Interviewer: The target is an outer membrane protein from Gammaproteobacteria, or possibly one domain of it: MKKLFAAAIFLSVIPNAYALSHGDTATLKEGTFNCKKLTDFYEMISYIQDKDQQGMMGLITSGKCRLLKESMTVEIQNVDDKGFVFFITPGGHGGWSATQFFKE

The starting binder is a nanobody: QVQLVESGGGLVQAGASLRLSCAASGSIDSSDIAAMGWYRQAPGKQRELVAAIFPGPGETNYADSVKGRFTISRDRAKNMVYLQMNSLKPEDTAVYYCNFLIRRRGQLQFSWGQGTQVTVSS

Numbering runs sequentially along each chain, not by an antibody scheme. Where does the nanobody sit?

Designer: Its CDR loops and part of its framework lie against the target's helical stretch from L38 to D50, and reach nearby D80, K82, F84 and Q100. All structures and binding effects here are computed rather than measured, and may be mistaken.

Interviewer: Take G to Y at position 106, in the binder's CDR3. The glycine only grazes the target's L11 and Q100. How would you characterise the impact on the bound state?

Designer: It is predicted to be destabilised. The tyrosine rests against target V13 and I14 and forms a backbone hydrogen bond with V13. Those gains don't explain the decline, though a bulky ring may strain the loop.

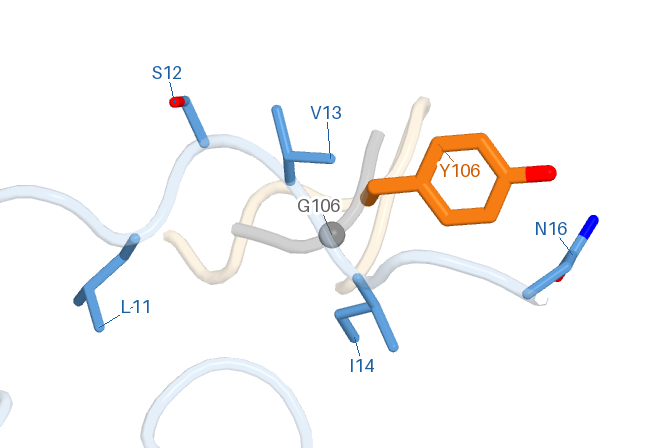
G to Y at position 106 near target V13 and I14, with the old side chain gray, the new one orange and target residues blue. The close-ups each come from a single predicted structure, whose polar contacts are dashed; some don't hold up in repeat predictions, and the text doesn't count them.

Interviewer: In the same loop, R103 hydrogen-bonds to the target's Q100. Is R to T at position 103 harmful or helpful?

Designer: Harmful, going by the prediction. Threonine loses that bond and only brushes target K82, while binder R47 loses its hydrogen bond to target S46. The short, branched side chain seems to offer no replacement polar contact.

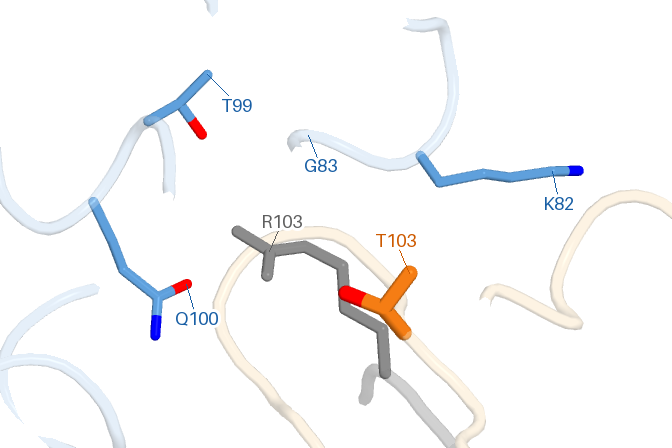
R to T at position 103, with target K82 and Q100.

Interviewer: I only have budget for variants that improve binding. Does L to Y at position 101 qualify? This CDR3 leucine sits against the target's Y42, I45 and F84.

Designer: It doesn't; predicted binding goes down. Tyrosine touches the same residues, and contacts appear elsewhere, including a hydrogen bond from binder Q46 to target D52. The cause isn't evident, but this hydrophobic patch may suit leucine better than a rigid ring with a hydroxyl.

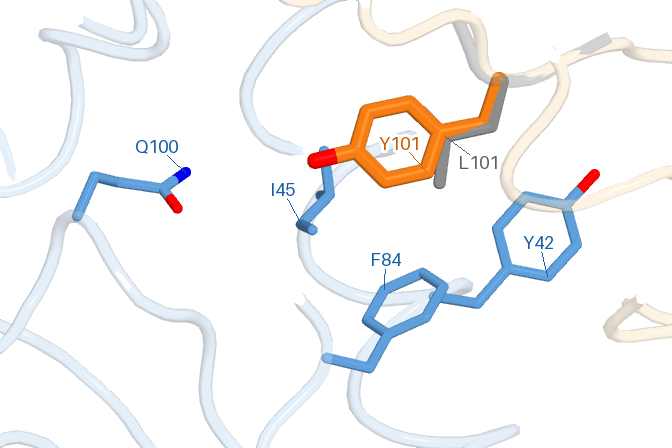
L to Y at position 101, with target Y42, I45 and F84.

Interviewer: In CDR2, P57 lies against the target's D80. What does P to L at position 57 do to the bound state?

Designer: The model has it stabilised, and this variant becomes the working design. Leucine keeps the D80 contact and also reaches target W96, whose broad ring is a natural partner for a hydrophobic side chain. That probably helps, as may new backbone hydrogen bonds from binder R47 and L49 to target Y47 and E43, respectively.

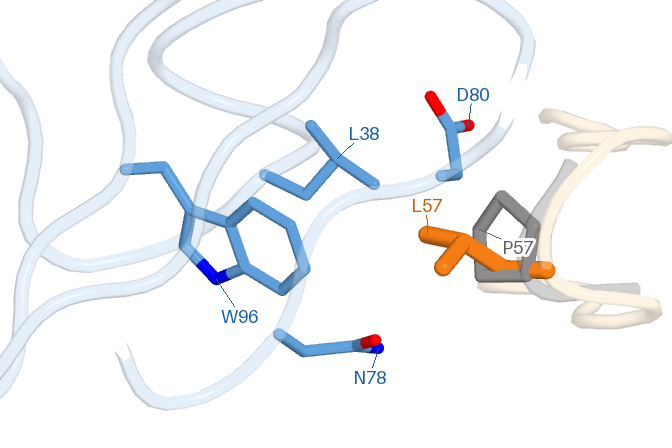
P to L at position 57, with target D80 and W96.

Interviewer: In this working design, binder R103 leans on the target's K82. Is R to N at position 103 harmful or helpful?

Designer: Neither, by the prediction, so arginine stays. Asparagine hydrogen-bonds to the backbone of K82, and binder G106 and L108 engage target Q100. However, the backbone bonds just gained by binder R47 and L49 disappear, so gains and losses may cancel.

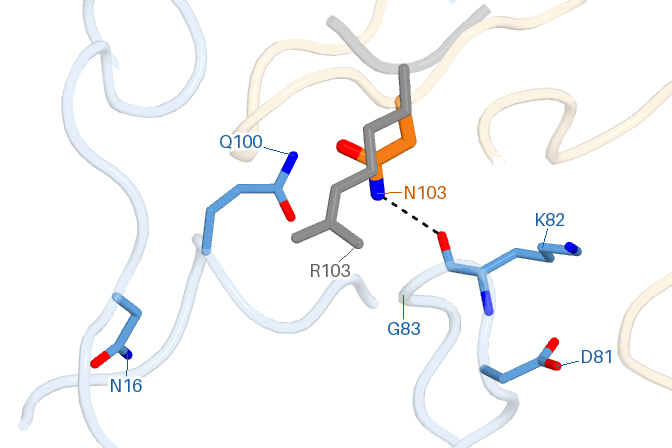
R to N at position 103, with target K82, G83 and Q100.

Interviewer: F110, in CDR3, contacts the target's Y42, I45, S46 and Q49, with a backbone hydrogen bond to Q49. Does F to L at position 110 earn a place in my budget?

Designer: It does; computed binding goes up, and the mutation joins L57 in the working design. Leucine gives up Y42 but retains the other contacts and the hydrogen bond. Since nothing is added, I can only infer that a smaller, more flexible side chain fits this helix surface more comfortably.

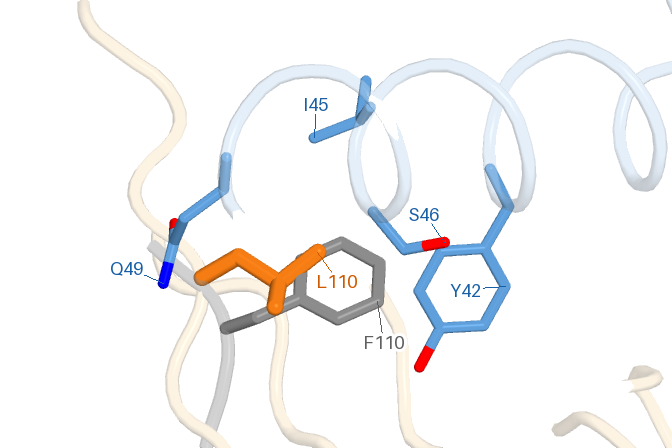
F to L at position 110, with target Y42, I45, S46 and Q49.

Interviewer: Consider G to A at position 56, where the CDR2 glycine skims the target's D80, D81 and K82. How does the bound state respond?

Designer: It is destabilised in the model. Alanine settles against D80, but neighbouring binder L57 loses its own contact there. Despite new hydrogen bonds elsewhere, the methyl may disturb the loop while offering the carboxylate no polar partner.

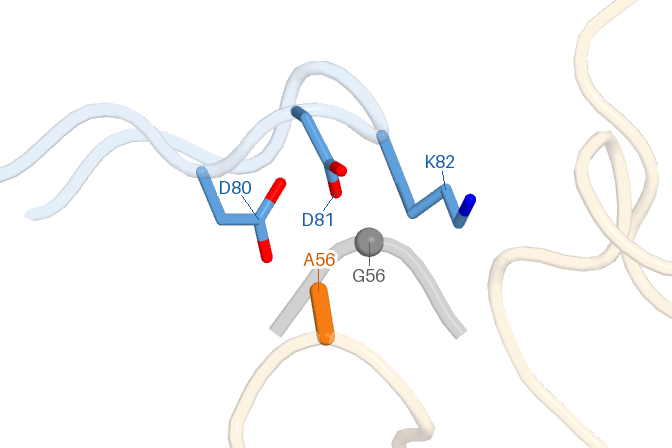
G to A at position 56, with target D80, D81 and K82.

Interviewer: R104, in CDR3, has no consistent contact with the target. Does R to L at position 104 hurt or help?

Designer: Apparently neither; predicted binding is about the same. Leucine finds no lasting partner either, which probably explains why trading charge for hydrophobicity matters so little. The arginine remains.

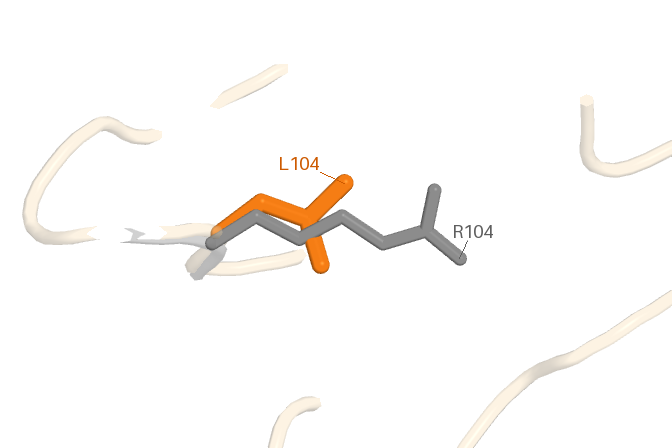
R to L at position 104, with no target residue close enough to be drawn.

Interviewer: F54, in CDR2, nestles against the target's L38, T39, Y42 and F84. Is F to Y at position 54 worth paying for?

Designer: No; binding is expected to fall. Tyrosine keeps L38, Y42 and F84 but loses T39. In such hydrophobic surroundings, the added hydroxyl may shift the ring or shed water without finding a compensating hydrogen bond.

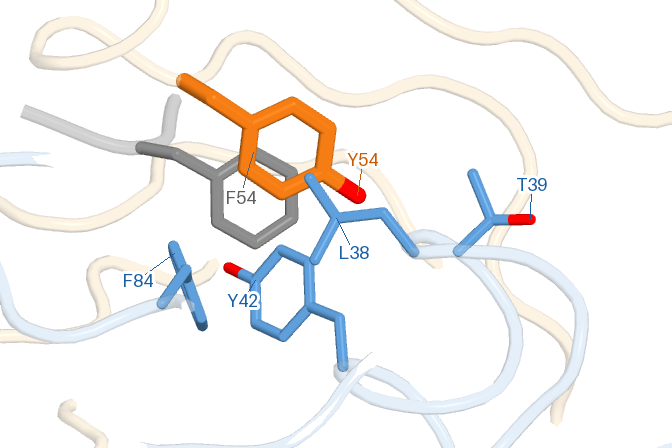
F to Y at position 54, with target L38, T39, Y42 and F84.

Interviewer: In CDR1, I33 makes only glancing contact with the target's K82. How would you describe the bound state after I to G at position 33?

Designer: Strongly destabilised, according to the prediction. Glycine has the same marginal contact, so the interface doesn't account for it. The isoleucine may support CDR1 from within the nanobody, and glycine would remove that support while making the backbone more flexible.

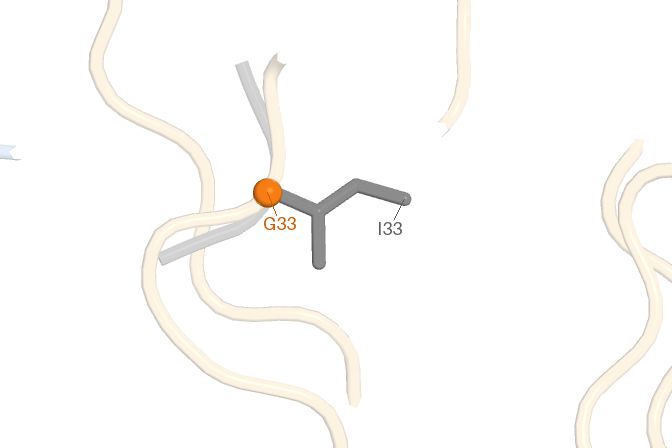
I to G at position 33, with no target residue near enough to appear.

Interviewer: Nearby, binder S31 makes a backbone hydrogen bond to the target's K82. Is S to E at position 31 helpful or harmful?

Designer: Neither, as modelled, so serine stays. Glutamate preserves the backbone bond and adds a salt bridge with K82. If that pair is exposed to water, its attraction may do little more than repay the cost of ordering two flexible side chains.

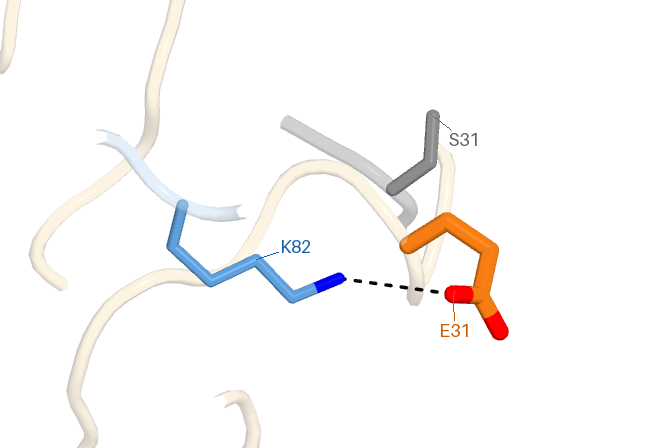
S to E at position 31, with target K82.

Interviewer: A34, also in CDR1, is tucked against the target's K82 and F84. Does A to E at position 34 qualify for my budget?

Designer: It doesn't; predicted binding drops sharply. Glutamate still touches F84, but loses K82 and puts its negative charge close to target D80. Repulsion is the likely problem, and hydrogen bonds to target Y42, Y47 and D52 vanish too, suggesting the disturbance spreads across the interface.

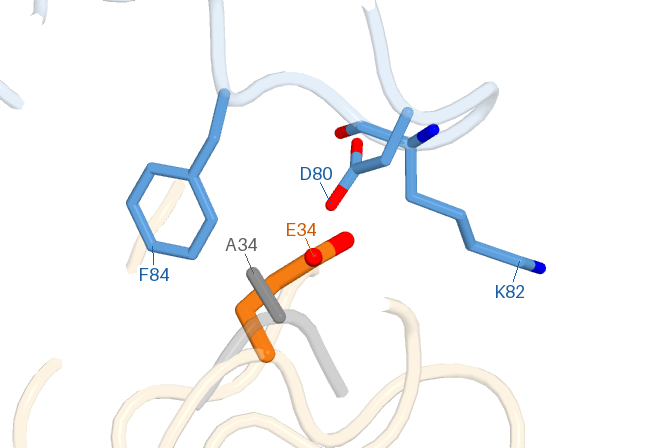
A to E at position 34, with target D80, K82 and F84.

Interviewer: Back to binder G56 and its faint contact with target D80, D81 and K82. What is the impact of G to H at position 56 on the bound state?

Designer: It is essentially unaltered in the prediction, and glycine stays. Histidine hydrogen-bonds to D80 and lies against D80, K82 and F84, while binder L49 loses contact with target T39 and Y42. So size alone can't explain alanine's result. Perhaps giving up glycine has a cost that histidine's extra contacts repay.

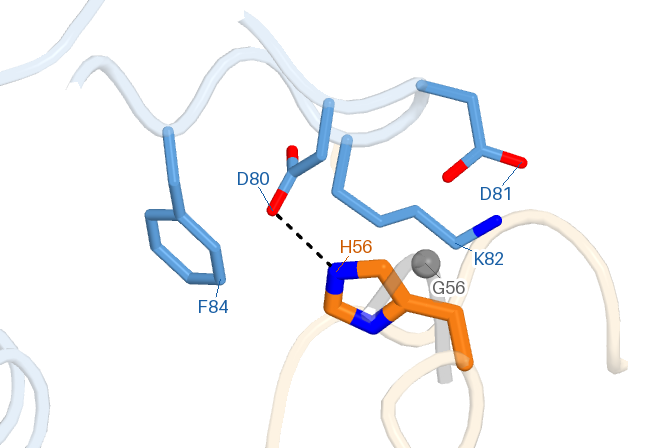
G to H at position 56, with target D80, D81, K82 and F84.

Interviewer: D32, in CDR1, is only just in touch with the target's K82. Is D to N at position 32 harmful or helpful?

Designer: Neither, the calculation suggests, so it isn't adopted. Asparagine has no stable contact with the target, and the aspartate's charge was probably contributing little to begin with.

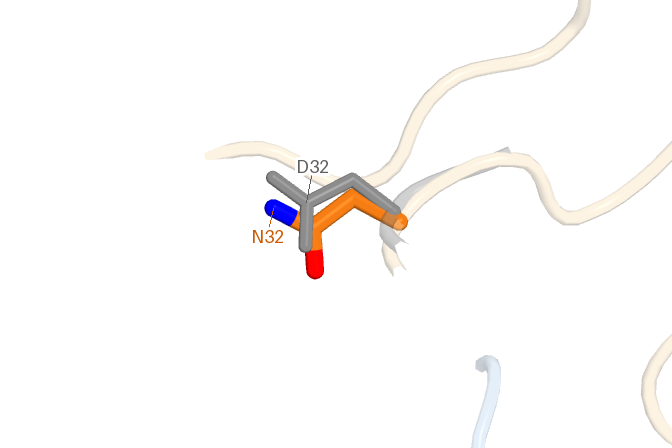
D to N at position 32, with no target residue within drawing distance.

Interviewer: Take R to N at position 103 again, now with both L57 and L110 in the binder. The arginine still rests on target K82. Does it make my budget?

Designer: It does; predicted binding rises, and N103 enters the working design. Asparagine again hydrogen-bonds to K82's backbone, and binder G106 bonds to target Q100. Binder W112 gains a hydrogen bond to target Q49, while binder A34 loses K82.

The amide seems to supply a bond that threonine didn't, and this time the backbone bonds of binder R47 and L49 survive. Since the same mutation was neutral earlier, its benefit may depend on L110 or partly reflect variation between predictions.

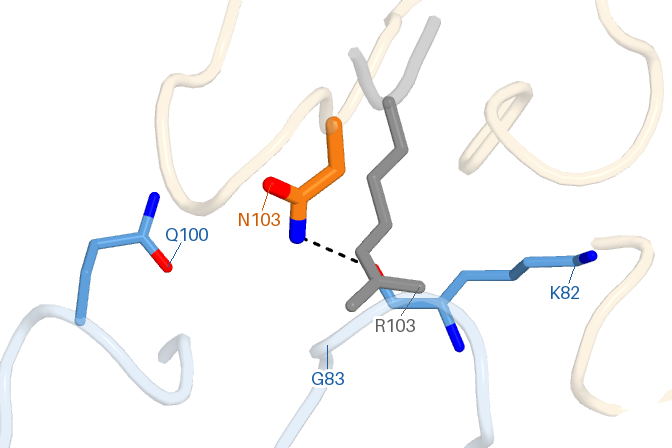
R to N at position 103, with the old binder laid onto the new pose beside target K82, G83 and Q100.

Interviewer: Binder G106 now has that backbone hydrogen bond to the target's Q100. How does G to Q at position 106 affect the bound state?

Designer: It is predicted to be about unchanged, so glycine stays. Glutamine keeps the bond, which needs no particular side chain. Glycine therefore seems dispensable, and a flexible side chain may be easier to accommodate than the tyrosine ring, although that was tried in the starting design.

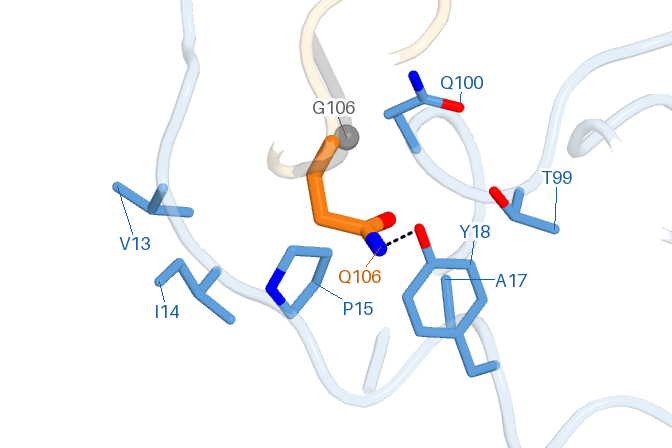
G to Q at position 106, with target V13, I14 and Q100.

Interviewer: Which design comes out best overall?

Designer: The one combining P to L at position 57, F to L at position 110 and R to N at position 103. It is predicted to bind far better than the start, with a confidently modelled interface.

Its sequence is: QVQLVESGGGLVQAGASLRLSCAASGSIDSSDIAAMGWYRQAPGKQRELVAAIFPGLGETNYADSVKGRFTISRDRAKNMVYLQMNSLKPEDTAVYYCNFLINRRGQLQLSWGQGTQVTVSS

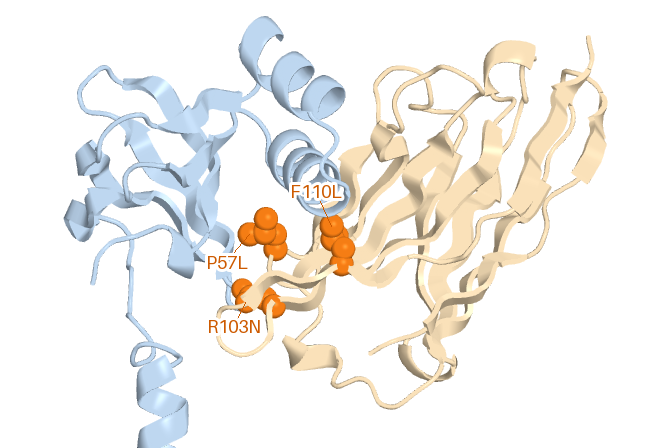
The whole final complex, with the target pale blue, the binder pale orange and side chains that differ from the start as orange spheres.

Interviewer: What does this target want from a binder?

Designer: The predictions favor well-fitted hydrophobic side chains around the target's Y42, I45 and F84. On the binder, that means phenylalanine at 54 and leucine at 101 and 110, plus leucine at 57 reaching target W96. Polar contacts complete the interface: binder R47 pairs with target D50, binder N99 bonds to target Y42, and, more tentatively, an asparagine at binder position 103 suits the backbone of target K82.

They also favor keeping the binder's I33 and a small, uncharged residue at 34, where negative charge would face target D80. The binder substitutions to avoid besides those are tyrosine at 54, 101 or 106, alanine at 56 and threonine at 103. Extra contacts alone, even a salt bridge, don't reliably improve predicted binding.